The binder covers a patch of adenosylcobinamide kinase made up of a glycine-rich loop, the helix that follows it and several neighbouring strands.

Target sequence: MQLFIGGACAGKRDAVIARFPAAQWWRLDAAQPFSDSQQALVANTPLIITGVLEWLGVALERDDNDALRQQWQRDMAALCQRADELNAALIMIASEVGRGIVPMEPGQRRLRDLNGWFTQDATAQAEQVWYVRHGLVMAVK

Starting minibinder, 79 residues: MDFFELEELLNEAGKILIEKYGFSEEEVSYILEDFRFFASVGKVKENSEPYKKFLKESDKFFKVLEKDGFDVSKLKEAR

Backbone model:
């Protein structure tokens, strides 16, 4: 799996489009489990996963933090294994929350923590990690 | 420390740098973005050139914050 991380205006989509012009795109459905992403896999076809932050924003209403984290760790590992079996490159786009000094609302604590942990767990699963900032794409892993 | 607590510390540090020491919002925005990113990617970052550059740039900001009396120890741990 390749992981592209950066802020909302960092140029992540453009960087991924330039690298994978023939890829299929799958936006996570916030009403569904992460594992539904497997349905988007096509043999020998790159798959780009988006909508992580929005998915987390709804998913946090259904389970506690530990339950969510354990489930997405299993689902990410299973998605990567299935992509390898199909010879499909798997790409994920993750976002950081905000830029600069970010307004701190208590109701946003869970989302910020979950997004940080999701990114950390995705980084552990990924073979390559790209930091995208101001149109620059930098290798970290 | 959780990512929400890290964000609170970054906001406090950023305000001090802008309001008291005259750093531009743009300069502070870049270092805070780097902090958020590198705090989330774990130990795999340690041999990367972007991380080495981040350590060097963040140390410049820490020297200013330390002179102000701001405790930078938790931010240093989060890098």
């Amino acid at each position: 799996m390749q992981l592209f991380i950066g802020g909302a205006c960092a140029g992540k989509r453009d960087a991924v489009i330039a690298r994978f012009p023939a890829a299929q795109w799958w936006r996570l459905d916030a009403a569904q489990p992460f594992s539904d992403s497997q349905q988007a896999l096509v043999a020998n076809t790159p798959l780009i996963i988006t909508g992580v932050l929005e998915w987390l924003g709804v998913a946090l209403e259904r389970d506690d933090n530990d339950a969510l984290r354990q489930q997405w760790q299993r689902d990410m590992a299973a998605l990567c294994q299935r992509a390898d079996e199909l010879n499909a490159a798997l790409i994920m786009i993750a976002s950081e929350v905000g830029r600069g000094i970010v307004p701190m609302e208590p109701g946003q604590r869970r989302l910020r923590d979950l997004n940080g942990w999701f990114t950390q767990d995705a980084t552990a699963q990924a073979e390559q990690v790209w930091y995208v900032r101001h149109g620059l794409v930098m290798a970290v892993k | 420390m959780d990512f929400f607590e890290l964000e609170e510390l970054l906001n406090e540090a950023g305000k001090i740098l802008i309001e008291k020491y005259g750093f531009s919002e743009e300069e502070v925005s870049y270092i805070l973005e780097d902090f958020r990113f590198f705090a989330s990617v774990g130990k795999v970052k340690e041999n990367s050139e972007p991380y080495k550059k981040f350590l060097k740039e963040s140390d410049k900001f820490f020297k200013v914050l330390e002179k102000d009396g701001f405790d930078v120890s938790k931010l240093k741990e989060a890098r």

The binder's first helix lies against the target's loop and helix, while its second also reaches the strands. All structures and outcomes here are computed predictions, plausible but untested by experiment. Each design modifies the best one so far, the incumbent.

The first replacement is R36I, in the binder's second helix, where Arg36 hydrogen-bonds to the backbone of target Gly100. The predicted loss is large. No reliable binding pose emerges, perhaps because a short, nonpolar side chain cannot bond to the loop's backbone.

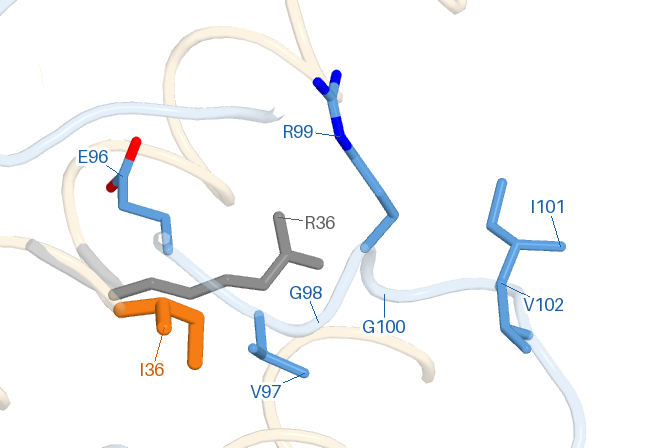
R36I beside target Gly98, Arg99 and Gly100, with the old side chain gray, the new one orange and target residues blue. Here and below, any dashes link polar atoms that lie close in one sampled model; the description keeps to bonds found in a majority of the models.

S40Y changes a second-helix serine that touches target Thr119 and shares a backbone hydrogen bond with Gln120. This design is predicted to bind more tightly and becomes the incumbent. Tyr40 rests against target Val97, Gly116 and Thr119, so the ring probably helps by covering more surface.

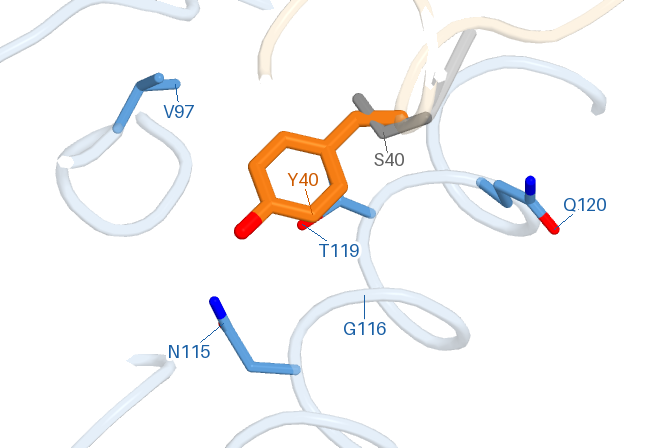
S40Y with target Val97, Gly116, Thr119 and Gln120.

N11I alters the first helix, where Asn11 contacts target Ile101 and hydrogen-bonds to the backbone of Val102. The calculation strongly disfavors it. The binder cannot be placed with confidence, which suggests that the amide's bond to the loop matters more than added hydrophobicity.

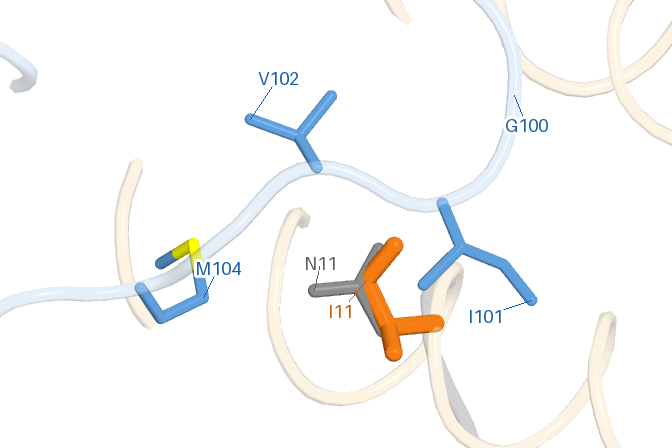
N11I, overlaid on the earlier pose, near target Ile101 and Val102.

F4L replaces a first-helix ring that lies against target Met104, Glu105, Pro106, Arg109 and Arg112. Binding is predicted to be much weaker. Leu4 misses Glu105 and Pro106, and binder Asp2 loses its salt bridge to target Arg109. Leucine seems too small to span this site.

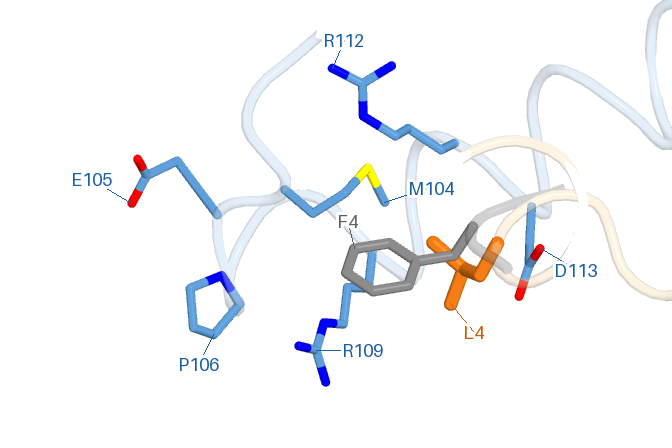
F4L among target Met104, Pro106, Arg109 and Arg112.

Y40R exchanges the tyrosine covering target Val97, Gly116 and Thr119 for arginine. It is expected to hurt. Arg40 forms a salt bridge with target Glu96 but leaves Val97, and binder Arg36 loses a hydrogen bond to target Gly98. The new charge pair apparently does not repay those losses.

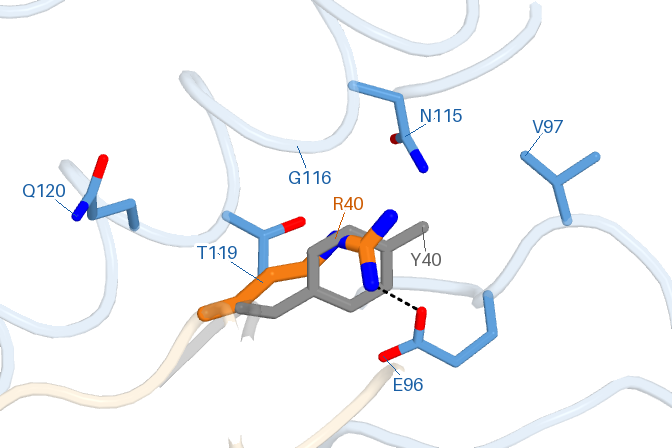
Y40R with target Glu96, Val97 and Thr119.

E33N removes a second-helix salt bridge to target Arg99. The result is a predicted loss. Asn33 still touches Arg99 and bonds to the backbone of target Gly100, while binder Arg36 loses its hold on target Val97 and Gly98. Disturbing that arginine may cost more than removing the charge.

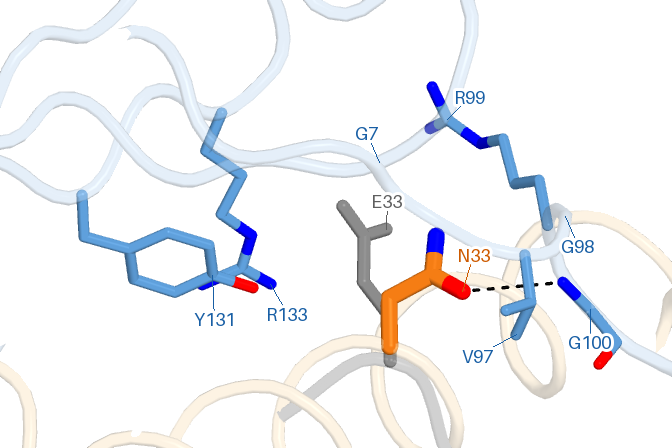
E33N near target Gly98, Arg99 and Gly100.

F4N+Y30I+R36M changes three binder residues: Phe4, lying between target Met104 and Arg112; Tyr30, hydrogen-bonded to target His134; and Arg36, bonded to target Gly98 and Gly100. The design is heavily disfavored by the calculation and has no dependable pose. The effects cannot be separated, though positions 4 and 36 are each sensitive alone.

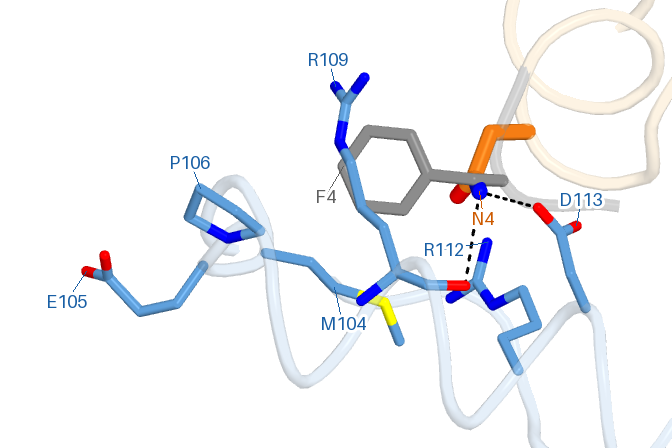
F4N with target Met104, Arg109 and Arg112.

F37I trims a second-helix ring that sits on the target's strands at Ile5, Tyr131 and Val140. It brings a predicted gain and joins S40Y in the incumbent. Ile37 touches target Ile5, Val97 and Tyr131, while binder Phe38 and Val41 now reach target Val140. The smaller hydrophobic group may let the helix settle more snugly.

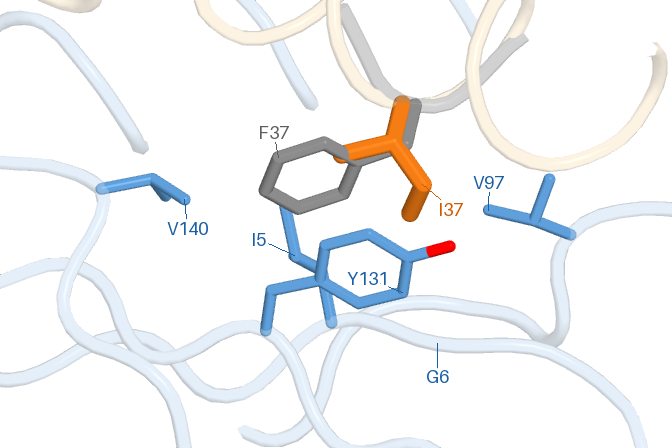
F37I against target Ile5, Val97, Tyr131 and Val140.

R36S+V44Y+P50N replaces the binder's loop-binding arginine, a valine touching target Lys141 and a third-helix proline on target Met138 and Val140. A large loss is predicted, with no trustworthy pose. Losing the arginine's hydrogen bonds is a plausible cause, but the other replacements may contribute.

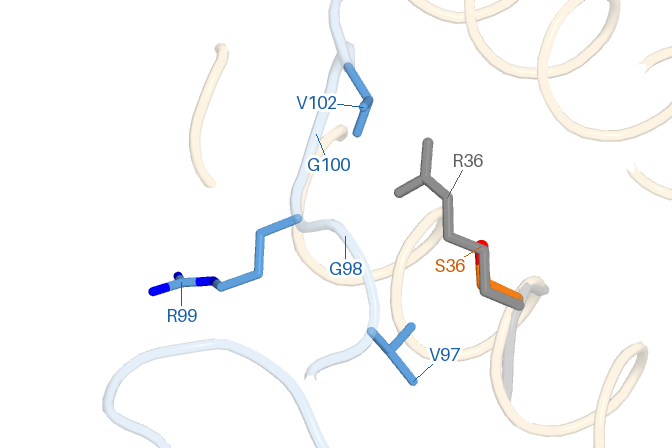
R36S, overlaid on the earlier pose, beside target Gly98 and Gly100.

F4L+R36Y+Y40K alters the binder's contacts around target Met104, Gly100 and Thr119, respectively. It is expected to hurt badly. Again no convincing complex is found, in keeping with the earlier losses from leucine at 4, removal of Arg36 and a positive charge at 40.

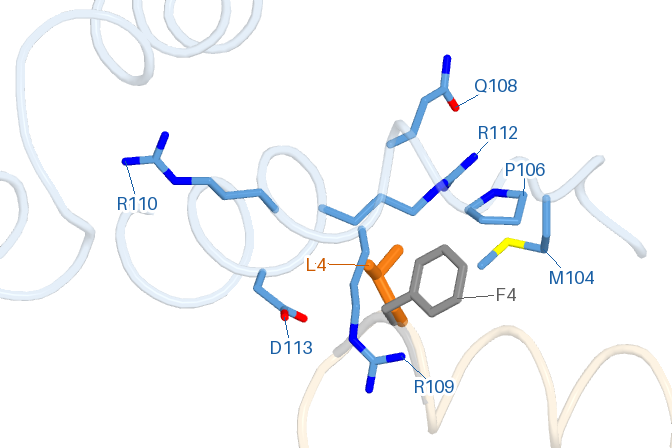
F4L, overlaid on the earlier pose, with target Met104, Arg109 and Arg112.

F4Y adds a hydroxyl to the binder ring nestled among target Met104, Pro106, Gln108, Arg109 and Arg112. Predicted binding is essentially unchanged, so the incumbent keeps phenylalanine. Tyr4 preserves nearly all the same contacts, suggesting that either flat ring can do the job.

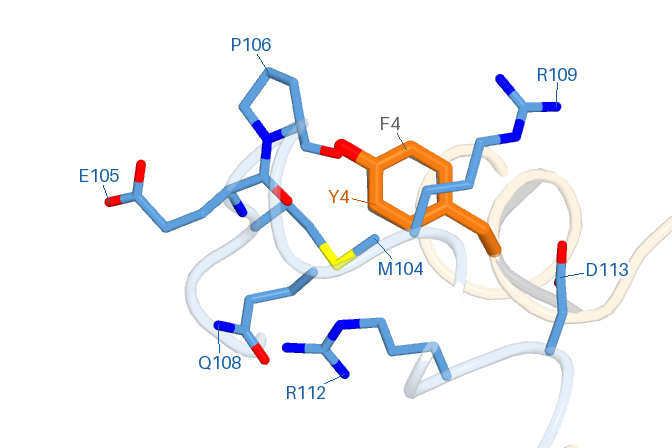
F4Y among target Met104, Glu105, Pro106 and Arg112.

F3L changes the neighbouring binder ring, which lies along the target helix at Asp113, Gly116, Trp117 and Gln120. This design is predicted to bind more weakly. Leu3 reaches only Gly116, and binder Phe4 loses touch with target Glu105 and Arg112. A broad ring probably fits better over the space that glycine leaves on a helix.

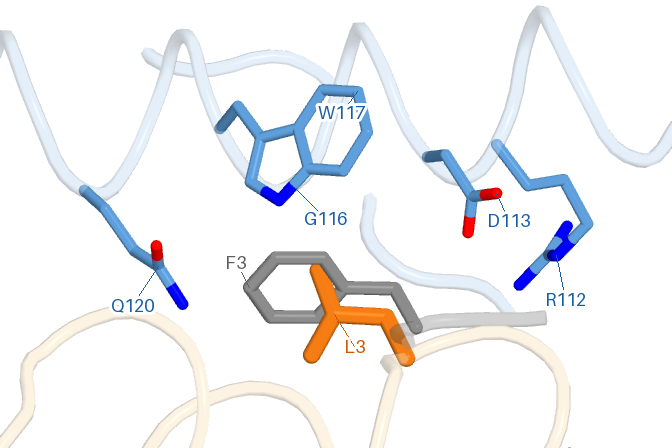
F3L facing target Asp113, Gly116, Trp117 and Gln120.

E33L replaces a glutamate that by now pairs with target Arg99 and Arg133 and hydrogen-bonds to Tyr131. The calculation finds little difference, and the incumbent stays. Leu33 leans on target Val97 and Arg99, so nonpolar contact appears to offset the lost salt bridges. Unlike asparagine, it leaves the contacts of binder Arg36 intact.

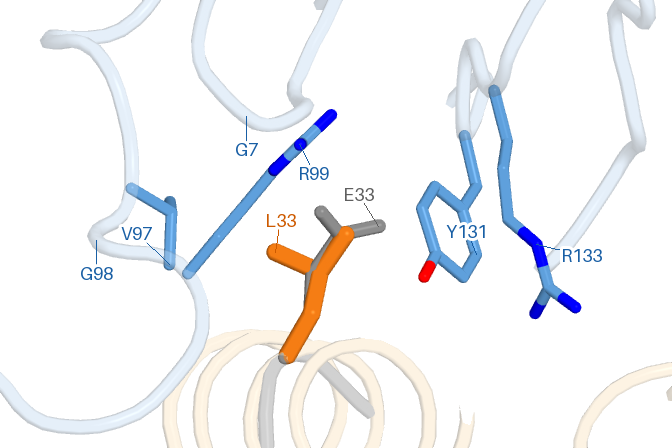
E33L with target Val97, Arg99, Tyr131 and Arg133.

F4I+I37F+Y40L swaps the ring beside target Met104, the isoleucine on target Ile5 and the tyrosine over target Val97. Much weaker binding is predicted. Ile4 retains packing only with target Met104 and Arg109, Phe37 resumes its former contacts, and Leu40 falls short of Val97. All three could share in the loss.

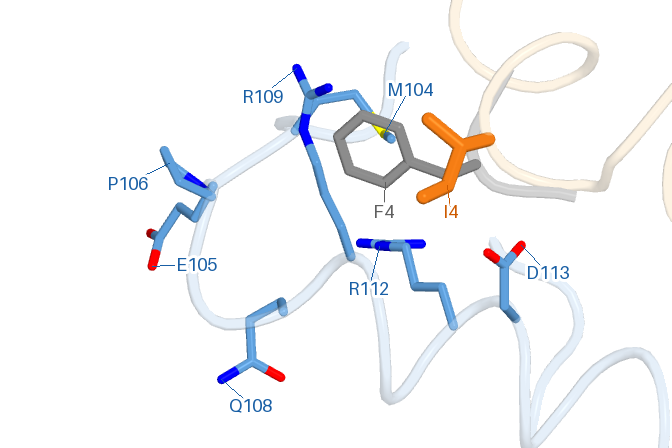
F4I near target Met104, Arg109 and Asp113.

F4Y+E26D+Y40S changes the same ring at 4, a second-helix glutamate with no lasting target contact, and the tyrosine on target Val97, Gly116 and Thr119. The combination is favored by the calculation and becomes the incumbent. Tyr4 hydrogen-bonds to the backbone of target Glu105, Asp26 pairs with target Arg99, and Ser40 recovers its backbone bond to target Gln120. Binder Glu7 also gains a salt bridge to target Arg112. No single replacement can take the credit: F4Y alone is neutral and Y40S undoes an earlier gain, so context probably matters.

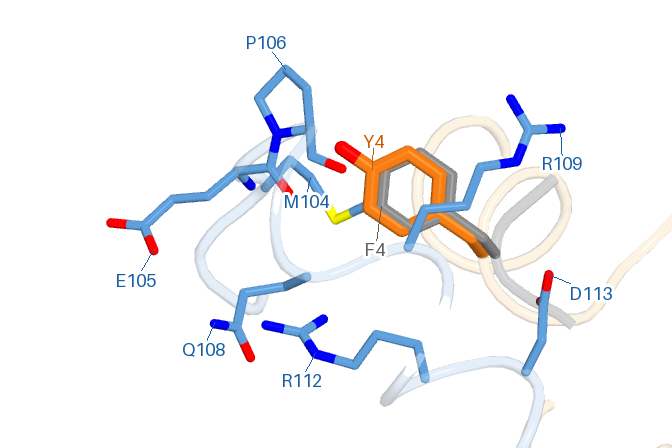
F4Y with target Glu105, Gln108, Arg109 and Arg112.

Y4L removes that tyrosine, which bonds to target Glu105 and touches Met104, Gln108, Arg109 and Arg112. The predicted loss is large. Of these, Leu4 contacts only Met104 and Arg109, again pointing to a need for an aromatic ring.

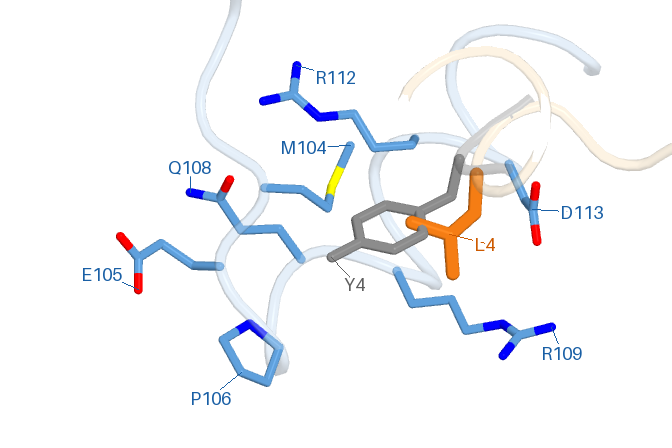
Y4L among target Met104, Glu105, Arg109 and Arg112.

The best design overall is F4Y+E26D+F37I relative to the start, with position 40 back to serine. It is predicted to bind much more tightly than the starting binder.

Final sequence: MDFYELEELLNEAGKILIEKYGFSEDEVSYILEDFRIFASVGKVKENSEPYKKFLKESDKFFKVLEKDGFDVSKLKEAR

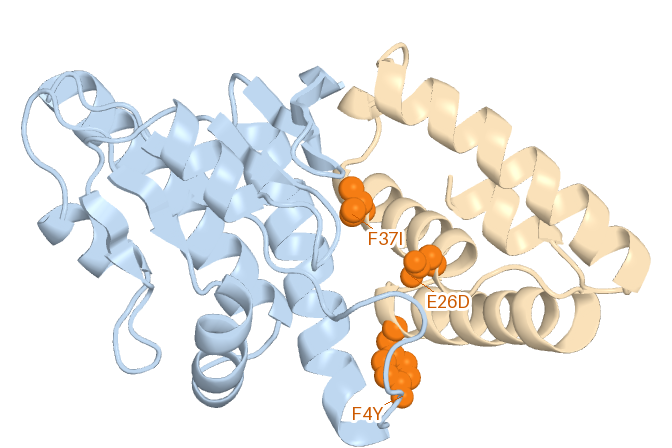
The final complex, with the target pale blue, the binder pale orange and side chains that differ from the start as orange spheres.

Against this target, the predictions favor aromatic rings at the start of the binder's first helix: phenylalanine at 3 over target Gly116 and Trp117, and phenylalanine or tyrosine at 4 among target Met104, Arg109 and Arg112. They also favor hydrogen bonds to the backbone of the target's glycine-rich loop, supplied by binder Asn11 and Arg36, and a compact hydrophobic residue such as isoleucine at 37 against the strands.

There is more freedom at binder position 33, which accepts glutamate or leucine, and at 40, where tyrosine or serine serves depending on context. Aspartate at 26 complements target Arg99, although its separate contribution is untested. The calculation disfavors non-aromatic replacements at 3 or 4, asparagine at 33, arginine at 40, and every tested design that gives up Asn11 or Arg36.